Engineer: The target is the ATP-dependent Clp protease adapter protein ClpS, from the Bacteroidota/Chlorobiota group: MSVIEKTQEIAEVEELLVDQFDLMLYNDDVNTFDHVINQLVKYCDHNVIQAEQCAYIVHHNGKCQVKHGEYDKLKPICEALLEKGLSAKIE

The starting antibody Fv, numbered sequentially along each chain, is: VH: QVQLVESGPEMRKPGESLKISCKTSGYNLKDYPIAWVRQLPGKGLQWMGIIFYQRSFKRYHPSVQGHVTMSTDSSLTTAYLQWSSLKASDTGIYYCAREDIEEQLPVGLDSWGQGTLVTVSS VL: DIQLTQSPDSLAVSLGERATINCKSSQSLLLEDLKIQRLAWYQHKSGQPPKLLFFWGSTRASGVSDRFSGSGSGTDFTLTIDNLQAEDVALYYCQHSYMYLYNFGQGTKLEIK

Backbone model:
Amino acid sequence: MSVIEKTQEIAEVEELLVDQFDLMLYNDDVNTFDHVINQLVKYCDHNVIQAEQCAYIVHHNGKCQVKHGEYDKLKPICEALLEKGLSAKIE
Amino acid sequence: QVQLVESGPEMRKPGESLKISCKTSGYNLKDYPIAWVRQLPGKGLQWMGIIFYQRSFKRYHPSVQGHVTMSTDSSLTTAYLQWSSLKASDTGIYYCAREDIEEQLPVGLDSWGQGTLVTVSS
Amino acid sequence: DIQLTQSPDSLAVSLGERATINCKSSQSLLLEDLKIQRLAWYQHKSGQPPKLLFFWGSTRASGVSDRFSGSGSGTDFTLTIDNLQAEDVALYYCQHSYMYLYNFGQGTKLEIK
């Protein structure tokens, strides 16, 4: 088993043992679709397809999960989205 | 090689149901969305909608929302376009097409079916 | 909803000359972070399915002749066909790729004068 494979296996186990959270984006009346798409690509590691789908879902369903992970990893991303005027929340 | 093969021509009366198919090969519907585009008599190309396997996402053009249903089979090899009640104004040619994705960016409709002629008349 | 308006609706051009087709969008198609123009061009010949010519405004699709070029940005786009050949007779469409409502322009008919 390579170092890379062992590292991935350990990371998978850690994920199962650590509390996991959802970074949520909520609809607002202010931001354009392009603004939302750009921030999701930049901060949430979305490709354009994911970002466009999330922007559409937020607009029509009121909210969309944009990332999942550990609180400490999500917190700086959530703060960046808030600074850009998006309605982000960790749940 | 990527290939989309549509079902053959259909003749129907108004009010009848119809389901046409688009069989794909050379790729997996899981990885690339399928769109439907139609051409009505004397008109240009008209976007009908797009369906993605991911998130079971689909979006219809408002002019066909509630009138047609887009779907795929469980083996992810065939896409379908379905009417529960056809109208004479549905007469036209219906294309399925794949939206290509290169390096996680959408490219455009790079592969097309041959088109299905649908004729709806009394 | 984004509207695409092509001009002209039809044109006739002599063999060997240049054809120019314009497409105007009601709003910018530029995705600024990636610098991508969400605009594609298609050729539709009678009896055939449409064929992708350009995507991202100016990127040539596979198998498209060097005589064709796509240009423009934001709201104004141009398809140019140099050294017009008889096989270029077709309908030409622009299409945007904004938010899964990928409307086409109304089309431009190209004929040999």
């Amino acid at each position: 088993m390579s170092v890379i494979e062992k590292t991935q296996e350990i990371a998978e186990v850690e994920e199962l043992l650590v509390d996991q959270f959802d970074l949520m984006l909520y609809n607002d009346d202010v931001n354009t679709f392009d603004h939302v798409i750009n921030q999701l690509v930049k901060y949430c590691d979305h490709n354009v397809i994911q970002a466009e789908q999330c922007a559409y879902i937020v607009h029509h369903n009121g909210k969309c999960q944009v990332k999942h992970g550990e609180y400490d990893k999500l917190k700086p991303i959530c703060e960046a989205l808030l600074e850009k005027g998006l309605s982000a929340k960790i749940e | 090689q990527v290939q989309l093969v549509e079902s053959g021509p259909e003749m129907r009366k108004p009010g009848e149901s119809l389901k046409i198919s688009c069989k794909t090969s050379g790729y997996n519907l899981k990885d690339y969305p399928i769109a439907w585009v139609r051409q009505l008599p004397g008109k240009g190309l008209q976007w009908m909608g797009i369906i993605f396997y991911q998130r079971s996402f689909k979006r219809y053009h408002p002019s066909v929302q509630g009138h047609v249903t887009m779907s795929t089979d469980s083996s992810l090899t065939t896409a379908y376009l379905q009417w529960s009640s056809l109208k004479a104004s549905d007469t036209g040619i219906y294309y399925c097409a794949r939206e290509d994705i290169e390096e996680q960016l959408p490219v455009g409709l790079d592969s097309w079916g041959q088109g299905t002629l649908v004729t709806v008349s009394s | 909803d984004i509207q695409l308006t092509q001009s002209p609706d039809s044109l006739a051009v002599s063999l060997g000359e240049r054809a120019t087709i314009n497409c105007k969008s009601s709003q910018s198609l530029l995705l600024e972070d990636l610098k991508i123009q969400r605009l594609a061009w298609y050729q539709h010949k009678s009896g055939q399915p449409p064929k992708l010519l350009f995507f991202w405004g100016s990127t040539r699709a596979s198998g498209v002749s060097d005589r064709f070029s796509g240009s423009g940005s934001g709201t104004d786009f141009t398809l140019t066909i140099d050294n017009l050949q008889a096989e270029d007779v077709a309908l030409y469409y622009c299409q945007h790729s904004y938010m899964y409502l990928y409307n086409f322009g109304q089309g431009t008919k190209l004929e040999i004068k």

Analyst: All structures and shifts in binding described here are computed, and none has been checked by experiment.

Engineer: The first step is VL Arg38 to Tyr, in CDR-L1. What happens?

Analyst: Predicted affinity falls sharply. Arg38 forms a salt bridge with target Asp34, which neutral tyrosine cannot reproduce. The variant has no reliable pose, so blaming the lost charge is an inference.

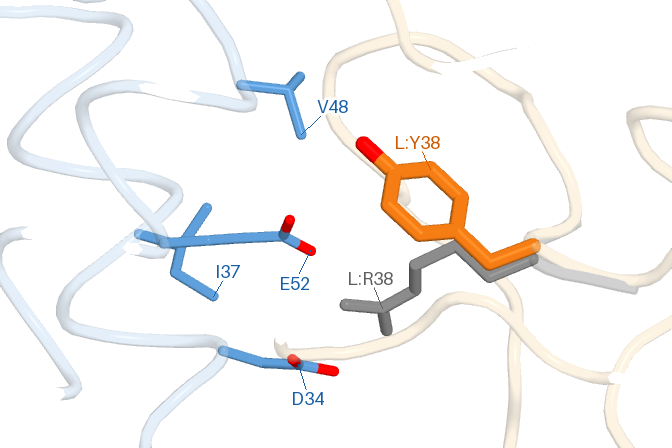
VL Arg38 to Tyr, overlaid on the parent pose near target Asp34 and Glu52, with the old side chain gray, the new one orange and target residues blue. Throughout, dashed lines are the polar contacts of just the one model drawn; the text follows the consensus of the predictions, so the two can differ.

Engineer: And VL Asp33 to Lys, in the same loop?

Analyst: The calculation strongly disfavors it. Asp33 rests against target Asn38, while the lysine variant cannot be placed with confidence. A longer, positive side chain may be unwelcome so near target Lys42.

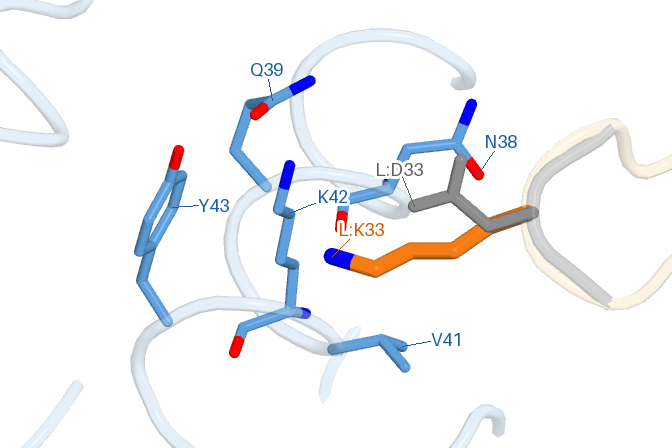
VL Asp33 to Lys, overlaid on the parent pose near target Asn38 and Lys42.

Engineer: What about VL Leu31 to Trp, also in CDR-L1?

Analyst: Predicted affinity hardly moves. Leucine packs against target Ile37 and Val48. Tryptophan keeps both, reaches target Glu52 and hydrogen-bonds to target Asn38, but VL Met99 loses its packing on Glu52. The gains and the loss may cancel.

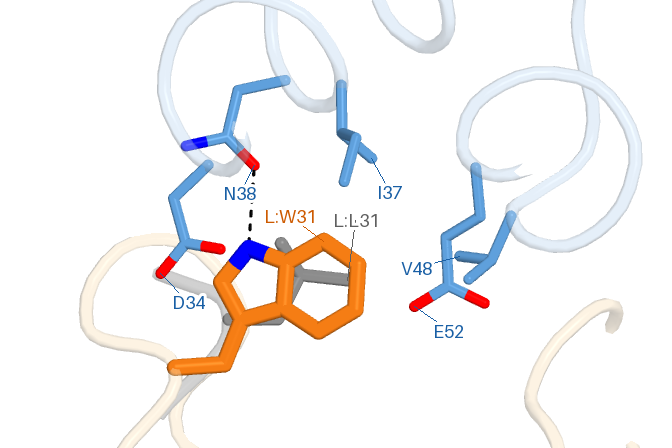
VL Leu31 to Trp, with target Ile37, Asn38, Val48 and Glu52.

Engineer: How does VL Leu31 to Pro fare?

Analyst: It is disfavored by the calculation, and no dependable pose emerges. Proline is short and constrains the backbone, so it might reshape the loop or fail to cover target Ile37 and Val48 as leucine does.

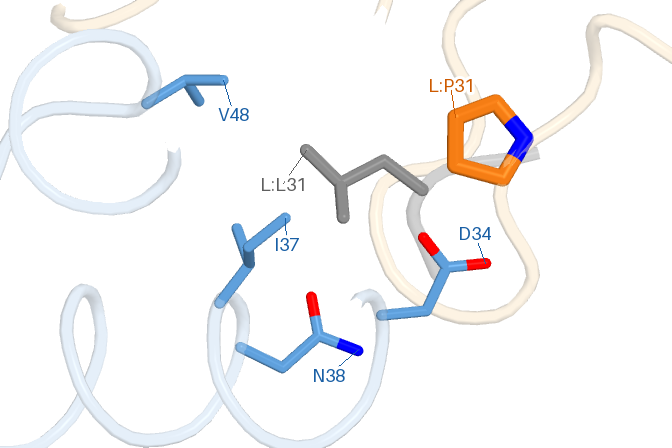
VL Leu31 to Pro, with target Ile37 and Val48.

Engineer: What does VL Arg38 to Ser do?

Analyst: It brings a large fall in predicted affinity, again without a trustworthy pose. A small polar residue fares as poorly as a large aromatic one, which suggests that the charge pairing with target Asp34 is what matters.

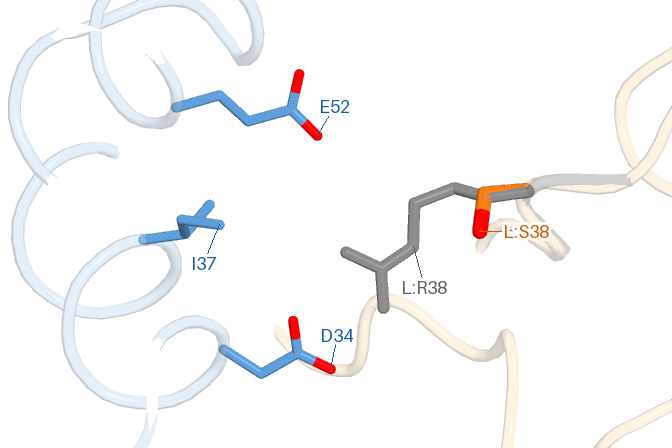
VL Arg38 to Ser, overlaid on the parent pose near target Asp34, Ile37 and Glu52.

Engineer: And VL Leu31 to Phe?

Analyst: The calculation is indifferent. The ring keeps leucine's packing on target Ile37 and Val48 and adds target Asn38, to no evident benefit. The starting design remains the parent sequence.

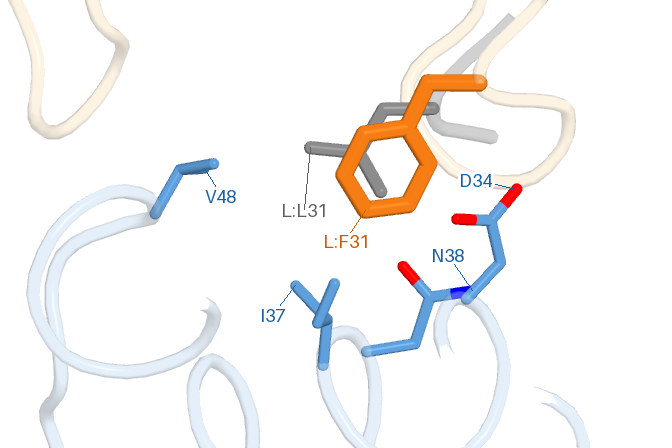
VL Leu31 to Phe, with target Ile37, Asn38 and Val48.

Engineer: What comes of VH Glu99 to Ile, in CDR-H3?

Analyst: Predicted affinity rises, and this becomes the parent sequence. Glutamate has no stable target contact, and isoleucine only grazes target Ile49. Further along the loop, however, VH Ile101 now packs on target Asn47 and VH Gln104 hydrogen-bonds to target Asp45, while VH Leu105 eases away from target Val48. The benefit is probably indirect, from a resettled loop or from removing a negative charge near an acidic target.

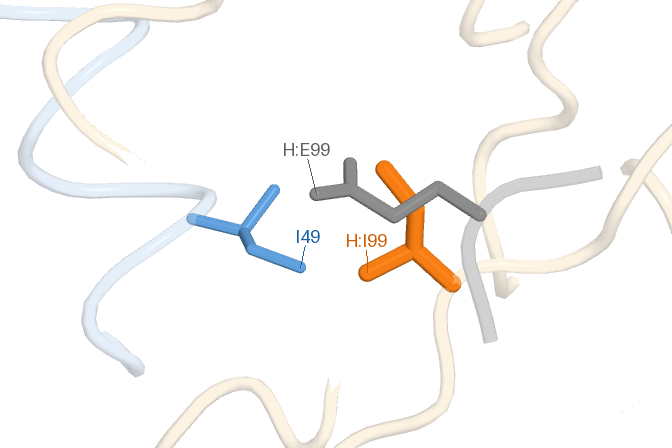
VH Glu99 to Ile, with target Ile49.

Engineer: On that parent, what about VH Leu105 to Tyr?

Analyst: Predicted affinity stays about level. Leucine only brushes target Val48, and tyrosine packs against it properly, but the closer contact earns no clear advantage. Leucine stays.

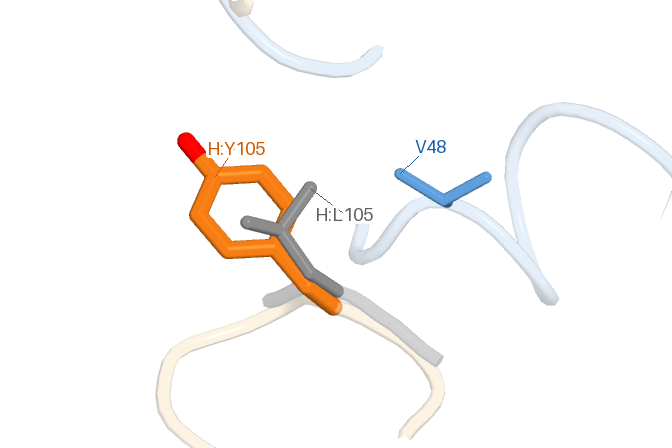
VH Leu105 to Tyr, with target Val48.

Engineer: How is VL Asp33 to Glu received?

Analyst: The calculation disfavors it. Glutamate keeps the packing on target Asn38, adds a backbone hydrogen bond to it and reaches target Lys42. Yet VL Leu31 loses target Asp34, VH Ile101 loses target Asn47, and the bond from VH Gln104 to target Asp45 disappears. Since both lysine and glutamate do worse, length may matter here beyond charge.

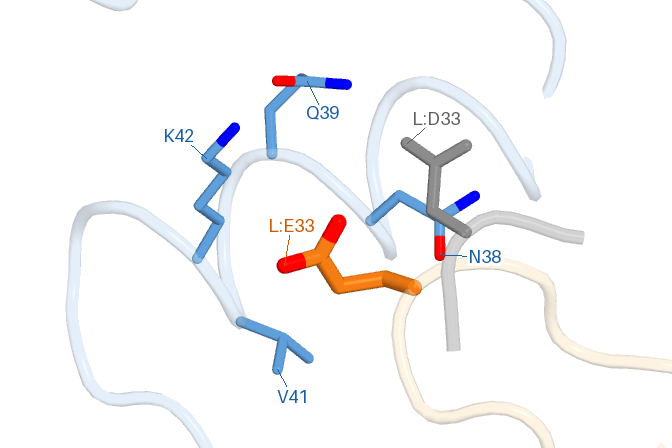
VL Asp33 to Glu, with target Asn38 and Lys42.

Engineer: What does VL Leu31 to Trp do now that VH Ile99 is present?

Analyst: This time predicted affinity falls. In this parent, leucine touches target Asp34, Ile37, Asn38 and Val48. Tryptophan hydrogen-bonds to Asn38 again but gives up Asp34. VL Leu34 also leaves target Val41, and VH Gln104 loses its bond to target Asp45. A substitution that is neutral in one background can be costly in another, perhaps because there is now more to disturb.

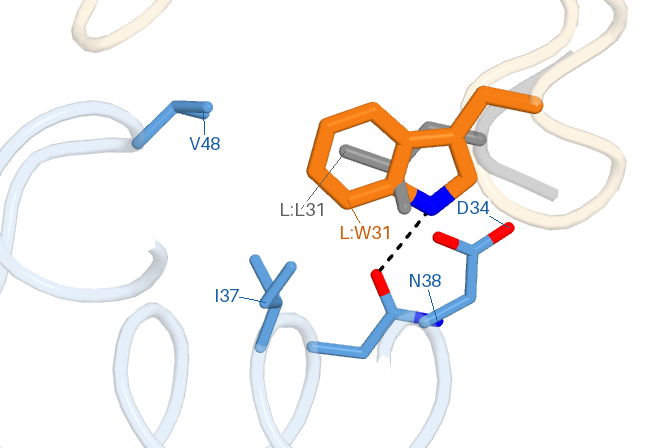
VL Leu31 to Trp, with target Asp34, Ile37, Asn38 and Val48.

Engineer: And VL Leu31 to Ile?

Analyst: The calculation prefers leucine. Isoleucine retains only target Val48, and the interface shifts. VL Arg38 gains a salt bridge with target Glu52, VL Tyr98 bonds to target Asp34, and VH Leu105 returns to Val48. Meanwhile VL Asp33 loses target Asn38, VH Ile101 loses target Asn47, and VH Gln104 loses target Asp45. Branching closer to the backbone seems to fit less well, despite the same size and hydrophobicity.

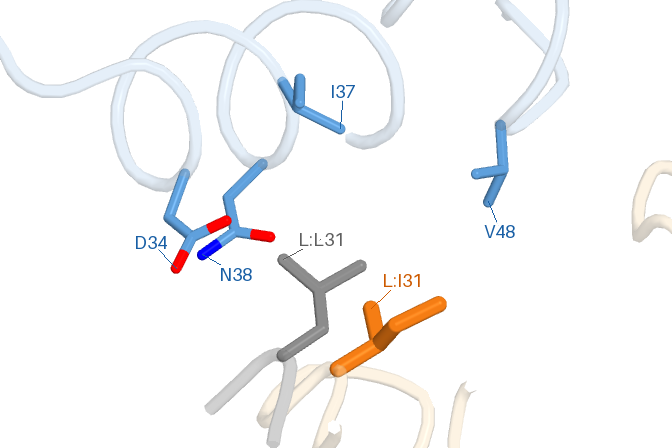
VL Leu31 to Ile, with target Asp34, Ile37, Asn38 and Val48.

Engineer: In CDR-H3, what follows from VH Gln104 to Lys?

Analyst: It is favored by the calculation and joins the parent sequence. The hydrogen bond to Asp45, in a target loop, becomes a salt bridge. Packing on target Asn47 and the backbone-to-backbone hydrogen bond with target Val48 both survive. The likely benefit is a complementary charge added without disturbing the fit.

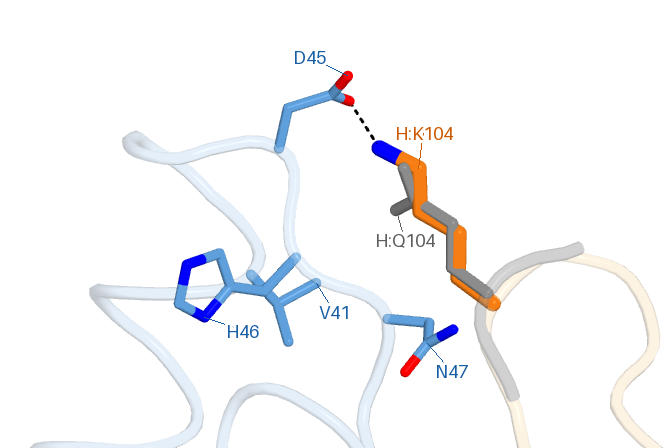
VH Gln104 to Lys, with target Asp45 and Asn47.

Engineer: What about VL Tyr100 to Leu, in CDR-L3?

Analyst: Predicted affinity rises, so leucine is carried forward. Tyrosine hydrogen-bonds to the backbone of target Ile49 and packs on Ile49, Glu52 and Gln53 along a target helix. Leucine keeps only Glu52 and Gln53, but VH Phe52 now packs on Gln53 too. The smaller side chain may let that helix settle better, though the contacts do not fully explain the gain.

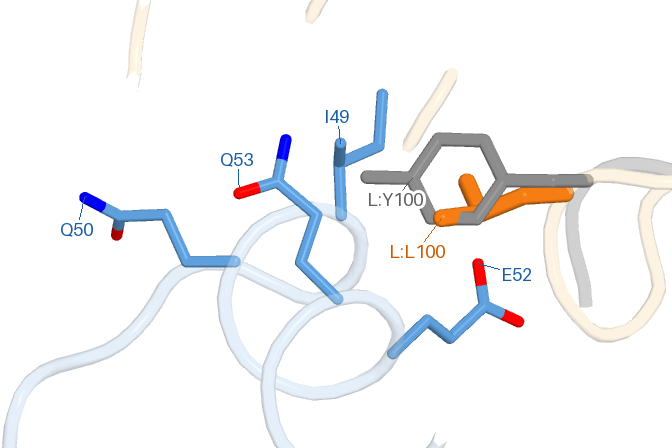
VL Tyr100 to Leu, with target Ile49, Glu52 and Gln53.

Engineer: How does VH Arg55 to Tyr, in CDR-H2, compare?

Analyst: Predicted affinity is essentially unchanged, and arginine stays. Both residues hydrogen-bond to the backbone of Gln65, in a target strand. Tyrosine adds packing on target Gln53, Cys54, Ile57 and Cys64, but VH Gln54 loses its hydrogen bond to target Gln50, which may offset that.

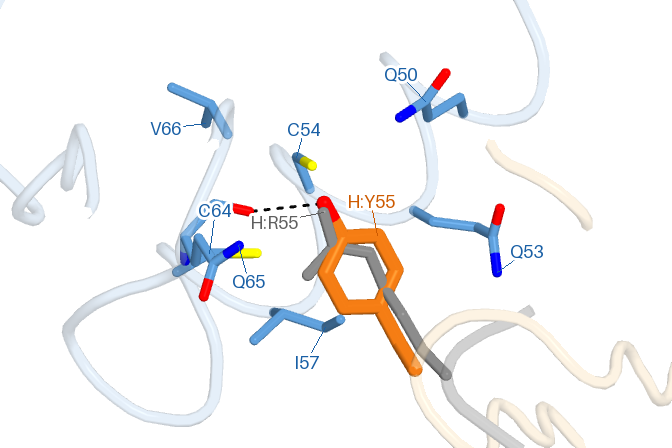
VH Arg55 to Tyr, with target Gln53, Cys54, Ile57, Cys64 and Gln65.

Engineer: And its neighbor, VH Gln54 to Glu?

Analyst: The calculation has no clear preference, so glutamine is retained. Glutamate preserves the hydrogen bond to target Gln50 but not the packing against it. Either side chain can accept such a bond, which may explain the tolerance.

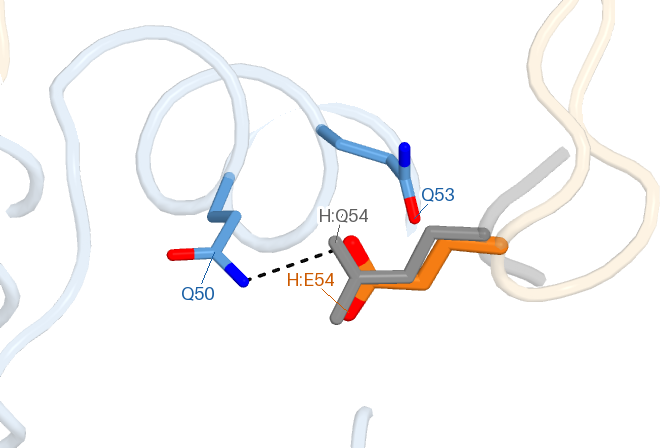
VH Gln54 to Glu, with target Gln50 and Gln53.

Engineer: Which design comes out best overall?

Analyst: The one carrying VH Glu99 to Ile, VH Gln104 to Lys and VL Tyr100 to Leu. Its predicted affinity is far above that of the start, and its interface is modelled with confidence.

Its sequence is: VH: QVQLVESGPEMRKPGESLKISCKTSGYNLKDYPIAWVRQLPGKGLQWMGIIFYQRSFKRYHPSVQGHVTMSTDSSLTTAYLQWSSLKASDTGIYYCARIDIEEKLPVGLDSWGQGTLVTVSS VL: DIQLTQSPDSLAVSLGERATINCKSSQSLLLEDLKIQRLAWYQHKSGQPPKLLFFWGSTRASGVSDRFSGSGSGTDFTLTIDNLQAEDVALYYCQHSYMLLYNFGQGTKLEIK

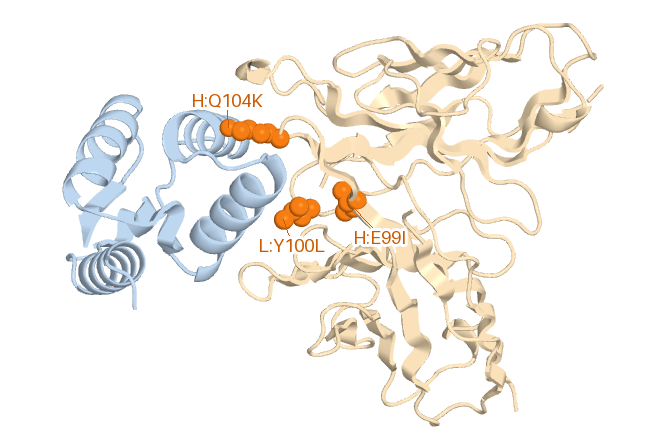
The whole final complex, with the target pale blue, the binder pale orange and side chains that differ from the start as orange spheres.

Engineer: What does this target want from a binder?

Analyst: The predictions favor positive side chains facing its aspartates: VL Arg38 at target Asp34 and VH Lys104 at target Asp45. They favor leucine at VL 31 against target Ile37, a short aspartate at VL 33 beside target Asn38, leucine over tyrosine at VL 100, and isoleucine over glutamate at VH 99.

Much of the remaining modelled interface is packing that these steps leave untested. VH Ile101 and Pro106 cover the stretch from target Asn47 to Ile49, while VH Phe52, VH Phe57 and VL Met99 lie along the helix bearing target Gln53 and Tyr56.

The calculation disfavors removing the charge at VL 38, lengthening VL 33, and placing proline, isoleucine or, once VH Ile99 is present, tryptophan at VL 31. Aromatic rings at VH 55 and VH 105 add contact without a clear predicted gain, so extra packing alone is a poor guide here.